A tryptophan near the end of the chain, with its broad, flat indole ring, is the most distinctive residue of the site considered here. It belongs to the target, the transcription factor Pcc1 from Galdieria, and lies on a largely helical surface. The binder was a nanobody of 124 residues. All structures and binding outcomes below were computed, and none was measured.

Target sequence: MESESSTWPCYEEHWVPFASPDLALVALKSIQADPELRPNQVKRILSVQDNSLHVQLYAKDERALRMALQSLQQMIYVVQTAITWFSTDYWKTAA

Starting nanobody: QVQLVESGGGLVQAGGSLRLSCAASERISSFTPMGWFRQAPGKEREFVAAIFWGSGSTDYADSVKGRFTISRDNNKNTISLQMNSLKPEDTAVYYCAALEFSLSGGRIVPKTHWGQGTQVTVSS

Numbering runs sequentially along each chain and follows no antibody scheme. Substituted residues always belong to the binder, and the residues they touch belong to the target. Each trial was built on the best design so far, called the current lead, and compared with it.

The first trial made p.Pro33Thr in CDR1, where proline rested against target Phe86 and Trp91. Carrying it, the binder was predicted to attach far more firmly, and this variant became the current lead. Threonine kept both partners. Elsewhere, binder Phe31 gained Ala82 and binder Ser57 gained Phe86, while contacts with target Val26 and Tyr77 were lost. Removing proline's backbone constraint may have let the loop settle better.

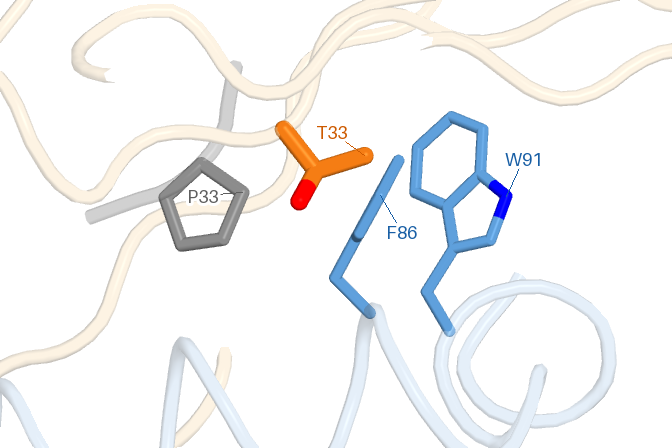
The p.Pro33Thr substitution beside target Phe86 and Trp91, with the old side chain gray, the new one orange and target residues blue. Each close-up shows one of several predicted models, with close polar atoms joined by dashes; only those that persist from model to model count as bonds in the text.

Next came p.Phe31Tyr, at a CDR1 ring that touched target Ser30, Val78, Val79 and Ala82. Incorporating it was expected to reduce affinity sharply. In a different pose, tyrosine hydrogen-bonded to Asp34 and kept only Val78 of the old partners. Its hydroxyl probably suited this largely nonpolar patch poorly.

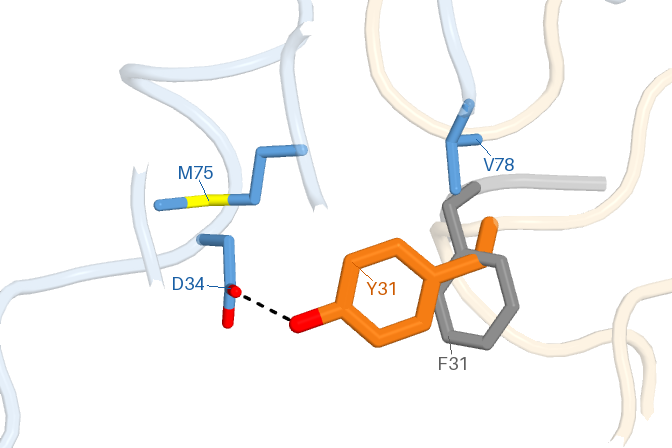
The p.Phe31Tyr substitution near target Asp34, Met75 and Val78, with the old binder laid onto the new pose.

In CDR3, p.Leu103Asn replaced a leucine lying against target Gln74 and Val78. Modelled recognition of the target was much poorer. The pose changed and asparagine found no steady partner, which suggests that a short, polar amide could not replace leucine's nonpolar packing.

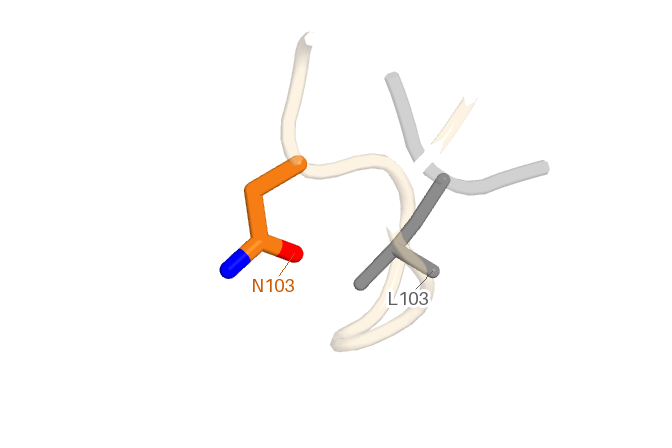
The p.Leu103Asn substitution, with the old binder laid onto the new pose and no target residue close enough to draw.

Two changes were then made together: p.Met34Tyr in CDR1, where methionine grazed target Trp91, and p.Thr112Val in CDR3, where threonine met Ala95. The predicted outcome was a steep decline in binding. Tyrosine only brushed Phe86, valine lay against Trp85, and binder Phe47 lost Trp91. Neither substitution could be blamed individually.

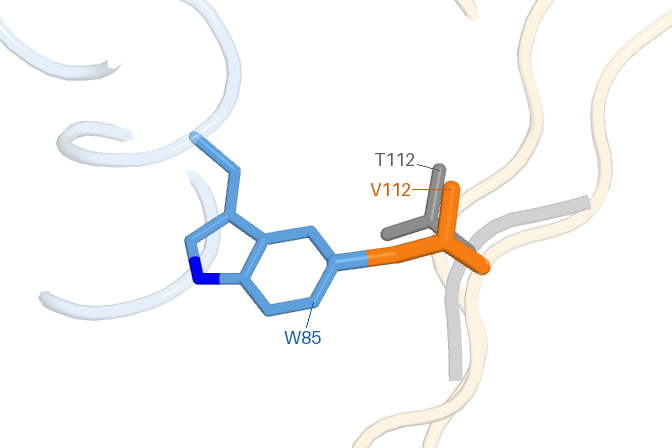
The p.Thr112Val substitution beside target Trp85, with the old binder laid onto the new pose.

Another trial paired p.Leu99Arg with p.Leu103Ile in CDR3. Leu99 sat against target Trp85 and Trp91, and Leu103 against Gln74 and Val78. By prediction, this variant might well bind far less tightly than the current lead. It could not be placed reliably on the target. Burying a charge beside two tryptophans may have been costly, though isoleucine could also have contributed.

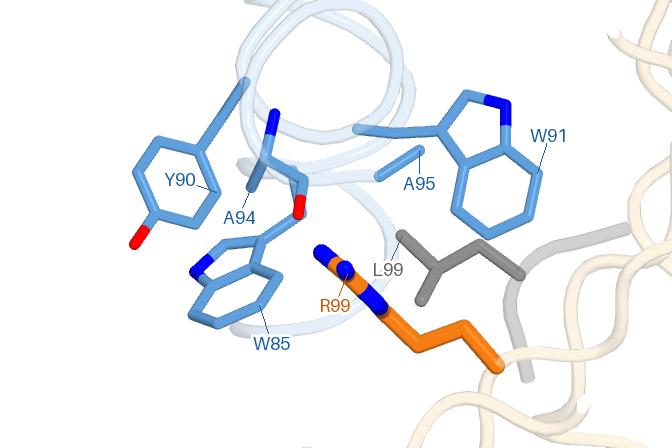
The p.Leu99Arg substitution among target Trp85, Tyr90, Trp91, Ala94 and Ala95.

Binder Ser30, in CDR1, only skimmed target Val26, Lys29 and Ser30. The p.Ser30Asn variant was set against the current lead, and its computed binding was inferior. Asparagine did pack against the target's Ser30, but perhaps too little to repay the cost of shielding its amide from water.

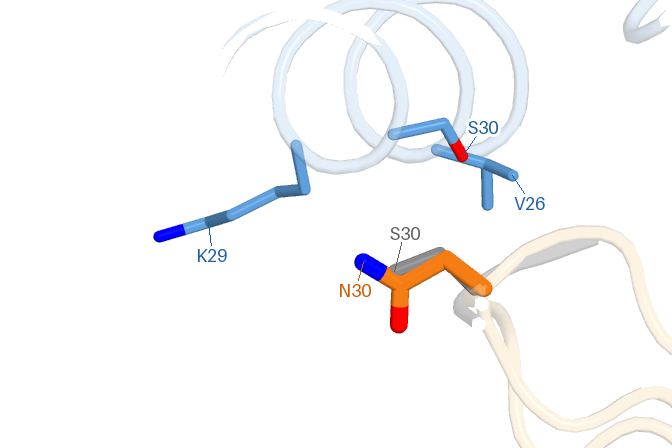
The p.Ser30Asn substitution facing target Val26, Lys29 and Ser30.

The same lightly touching serine was next changed by p.Ser30Met. With methionine there, the binder was expected to attach more firmly, and the substitution joined the current lead. The new side chain lay against target Lys29. Long and nonpolar, it plausibly covered the hydrocarbon stem of the lysine as neither serine nor asparagine could.

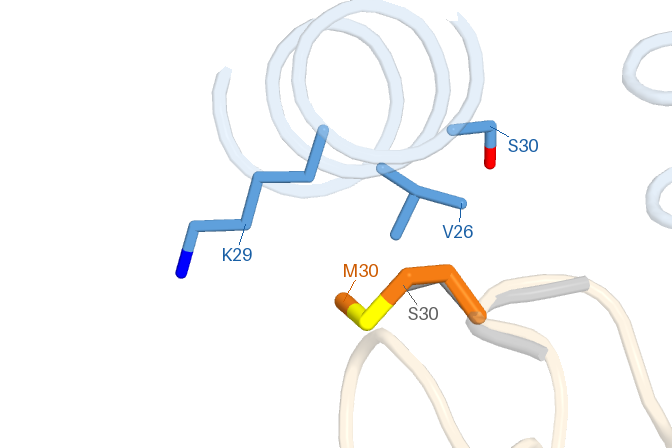
The p.Ser30Met substitution facing target Val26, Lys29 and Ser30.

In CDR2, p.Ala50Tyr replaced a methyl group that touched target Trp91. Incorporating it was predicted to reduce affinity greatly. Tyrosine met Phe86 instead, the pose shifted, and binder Met30 and Phe31 both lost contacts. There was probably too little room for a ring.

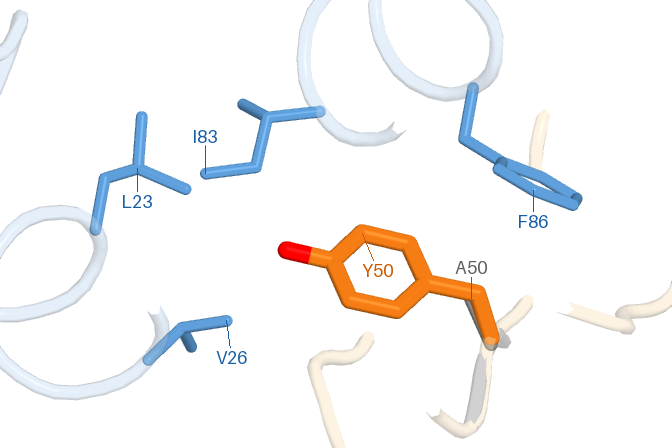
The p.Ala50Tyr substitution near target Leu23, Val26, Ile83 and Phe86, with the old binder laid onto the new pose.

Binder Phe52, also in CDR2, nestled among target Leu23, Val26, Ala82, Ile83 and Phe86. In the p.Phe52Val variant, predicted recognition was far poorer. No dependable pose emerged, and valine was presumably too small to fill this hydrophobic hollow.

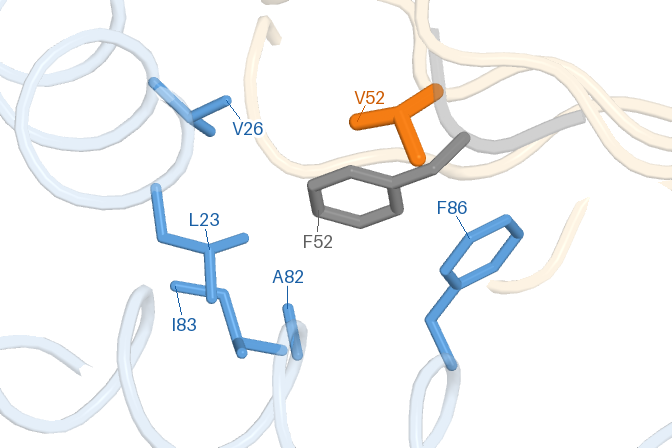
The p.Phe52Val substitution among target Leu23, Val26, Ala82, Ile83 and Phe86.

A further change at that hollow, p.Phe52Tyr, added a hydroxyl to the ring. The computed outcome was a severe decline in binding, again with an uncertain pose. Together, the two variants suggested that this position needed both the size and the nonpolar character of phenylalanine.

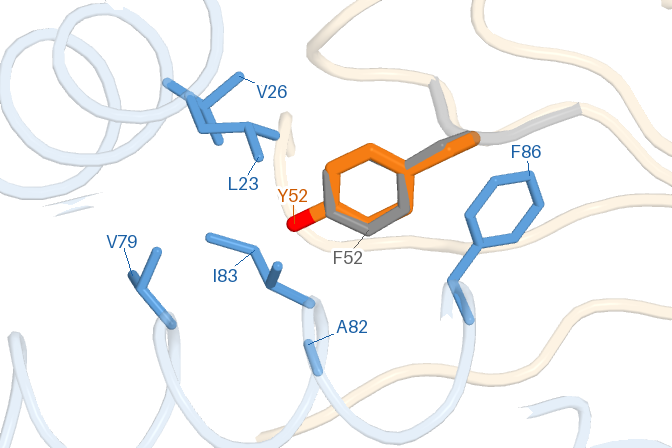
The p.Phe52Tyr substitution near target Leu23, Val26, Val79, Ala82, Ile83 and Phe86, with the variant laid onto the earlier design's pose.

The neighbouring substitution, p.Ile51Phe, altered a residue that hardly reached target Phe86. Taken alone, it was expected to leave the binder holding far less tightly than the current lead. Phenylalanine made no lasting target contact, yet the pose shifted and CDR1 lost several partners. The ring may have disturbed the nanobody's own packing.

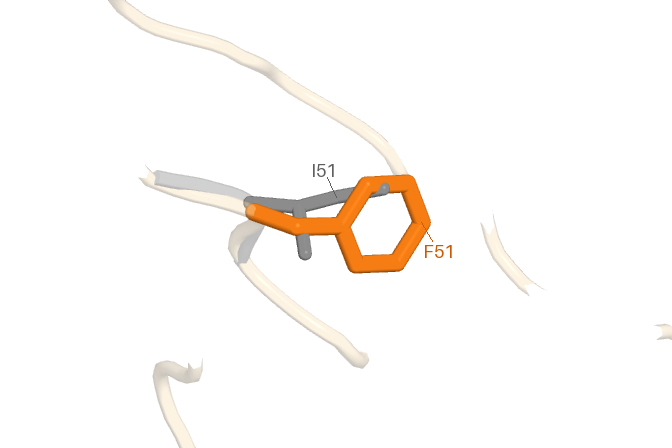
The p.Ile51Phe substitution, with the old binder laid onto the new pose and no target residue near enough to draw.

Binder Ser55, in CDR2, lightly brushed target Leu23 and Val26. Set against the current lead, the p.Ser55Met variant showed markedly inferior modelled binding. Methionine packed against Asp22 and Leu23, and binder Ala97 and Thr112 gained Trp91, but binder Phe52 lost Ala82. The added bulk may have unseated that ring.

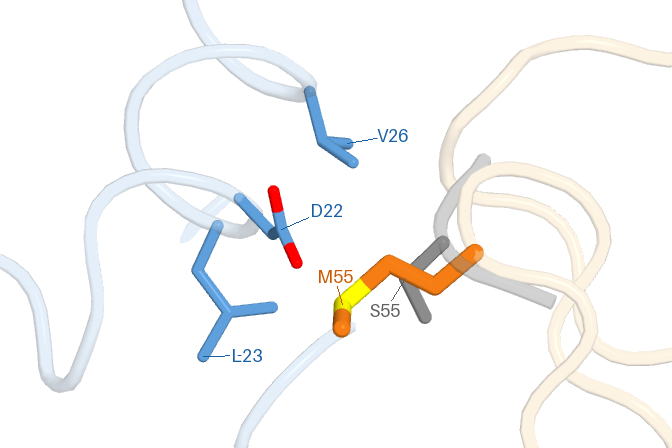
The p.Ser55Met substitution beside target Asp22, Leu23 and Val26.

The next trial combined p.Ser29Pro, at a CDR1 position with no steady partner, and p.Phe101Leu, at a CDR3 ring touching target Thr81, Ala82 and Trp85. Carrying both, the binder was predicted to attach about as firmly as before, and neither was kept. Proline also made no regular contact, while leucine retained Ala82 and Trp85. The ring seemed dispensable, unless the two effects cancelled.

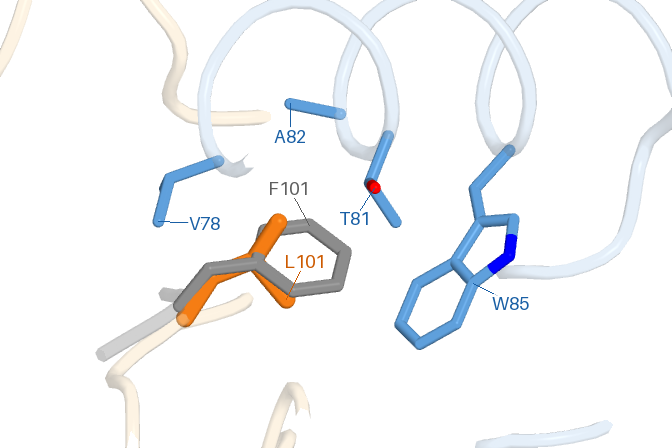
The p.Phe101Leu substitution beside target Val78, Thr81, Ala82 and Trp85.

Then p.Phe31Thr was paired with the reversion p.Thr33Pro. Phe31 touched target Ser30, Val78, Val79 and Ala82, and Thr33 touched Phe86 and Trp91. Incorporating both was computed to reduce affinity heavily. The smaller Thr31 kept only Val79 and Ala82. Proline kept both partners, but binder Ser57 lost Phe86. Given the first trial, the reversion alone might explain the drop.

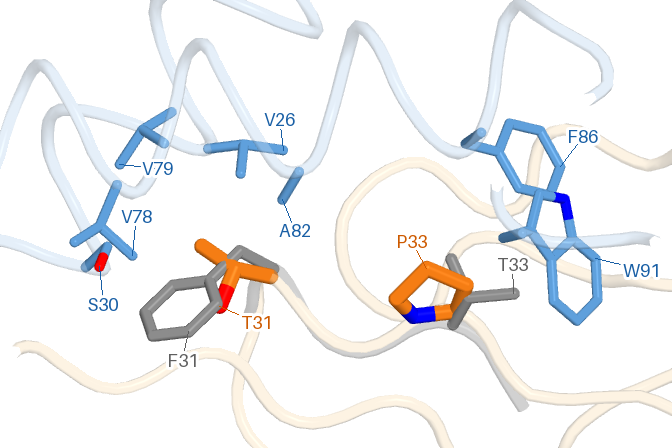
The p.Phe31Thr and p.Thr33Pro substitutions near target Ser30, Val78, Val79, Ala82, Phe86 and Trp91.

Another pair was p.Phe31Leu and p.Phe101Leu, the first ring again covering target Ser30, Val78, Val79 and Ala82, and the second Thr81, Ala82 and Trp85. Predicted recognition was better, and both substitutions entered the current lead. The leucines preserved all these contacts, while binder Ile108 gained Trp85 and binder Thr112 took over Ala95 from binder Trp114. Smaller hydrophobic side chains may have fitted the helices more snugly, although neither substitution was tested alone.

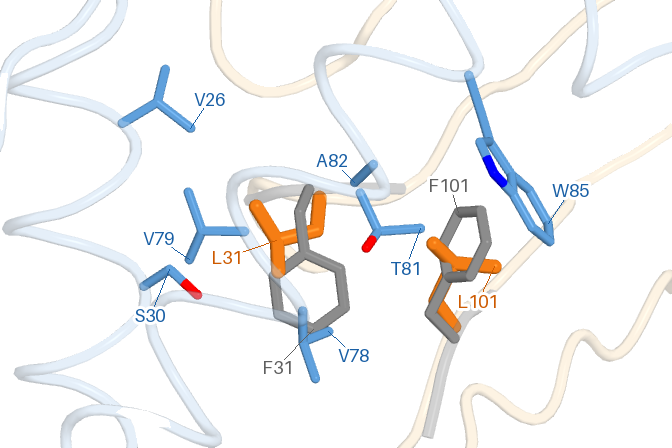
The p.Phe31Leu and p.Phe101Leu substitutions against target Ser30, Val78, Val79, Thr81, Ala82 and Trp85.

In CDR2, p.Asp59Asn removed a charge that formed a salt bridge with target Lys92 but also lay near the like-charged Asp89. The modelled outcome was a decline in binding. Asparagine packed against Phe86 and hydrogen-bonded to its backbone, while both new leucines lost contacts. The salt bridge was apparently worth more than relief from the repulsion.

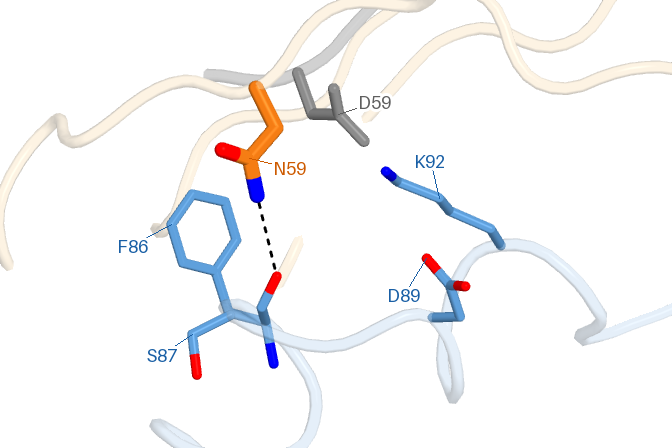
The p.Asp59Asn substitution near target Phe86, Ser87, Asp89 and Lys92.

Two reversions were tried together, p.Met30Ser and p.Leu101Phe. Methionine by then touched target Val26, Lys29 and Ser30, and leucine touched Thr81, Ala82 and Trp85. The prediction was that this variant might well bind far less tightly than the current lead. In a different pose, serine had no steady partner and phenylalanine met Val78 and Thr81. Losing methionine probably mattered, but its share could not be separated.

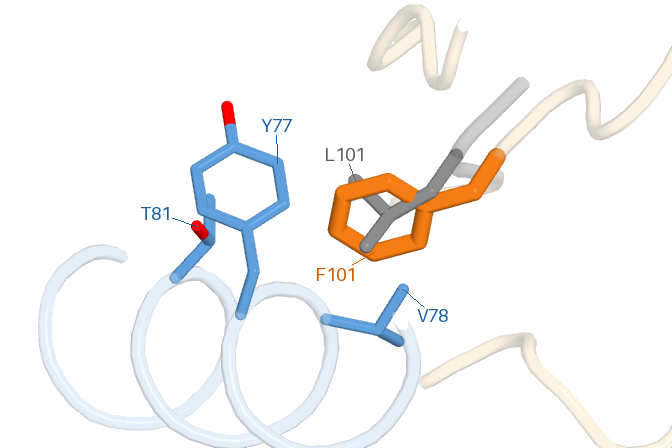
The p.Leu101Phe substitution near target Tyr77, Val78 and Thr81, with the old binder laid onto the new pose.

The best design overall carried p.Ser30Met, p.Phe31Leu, p.Pro33Thr and p.Phe101Leu. It was predicted to bind far better than the starting nanobody, with a confidently modelled interface.

Final sequence: QVQLVESGGGLVQAGGSLRLSCAASERISMLTTMGWFRQAPGKEREFVAAIFWGSGSTDYADSVKGRFTISRDNNKNTISLQMNSLKPEDTAVYYCAALELSLSGGRIVPKTHWGQGTQVTVSS

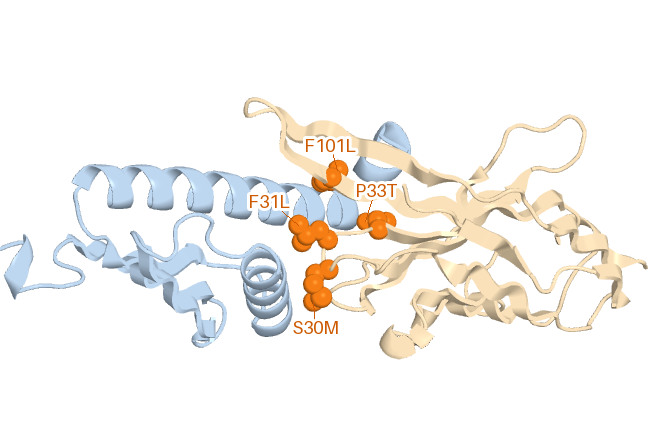
The final complex, with the target pale blue, the binder pale orange and the side chains that differ from the start as orange spheres.

For this target, the predictions favored closely fitted, mostly nonpolar side chains. On the binder, that meant phenylalanine at 52 in the hollow around target Val26, Ile83 and Phe86, threonine rather than proline at 33 against Phe86 and Trp91, and a small alanine at 50 beside Trp91. Methionine suited position 30, along target Lys29. Leucines at 31 and 101 were favored as a pair, and with binder Leu103 and Ile108 they covered the target helix from Gln74 to Trp85. Binder Phe37, Phe47 and Leu99 packed against Trp91, and an acid at 59 paired with target Lys92.

The predictions disfavored tyrosine at binder positions 31 and 52, valine at 52, asparagine at 30, 59 and 103, and extra bulk at 50, 51 and 55. They favored keeping the existing nonpolar fit over gaining a hydrogen bond or contact that disturbed it.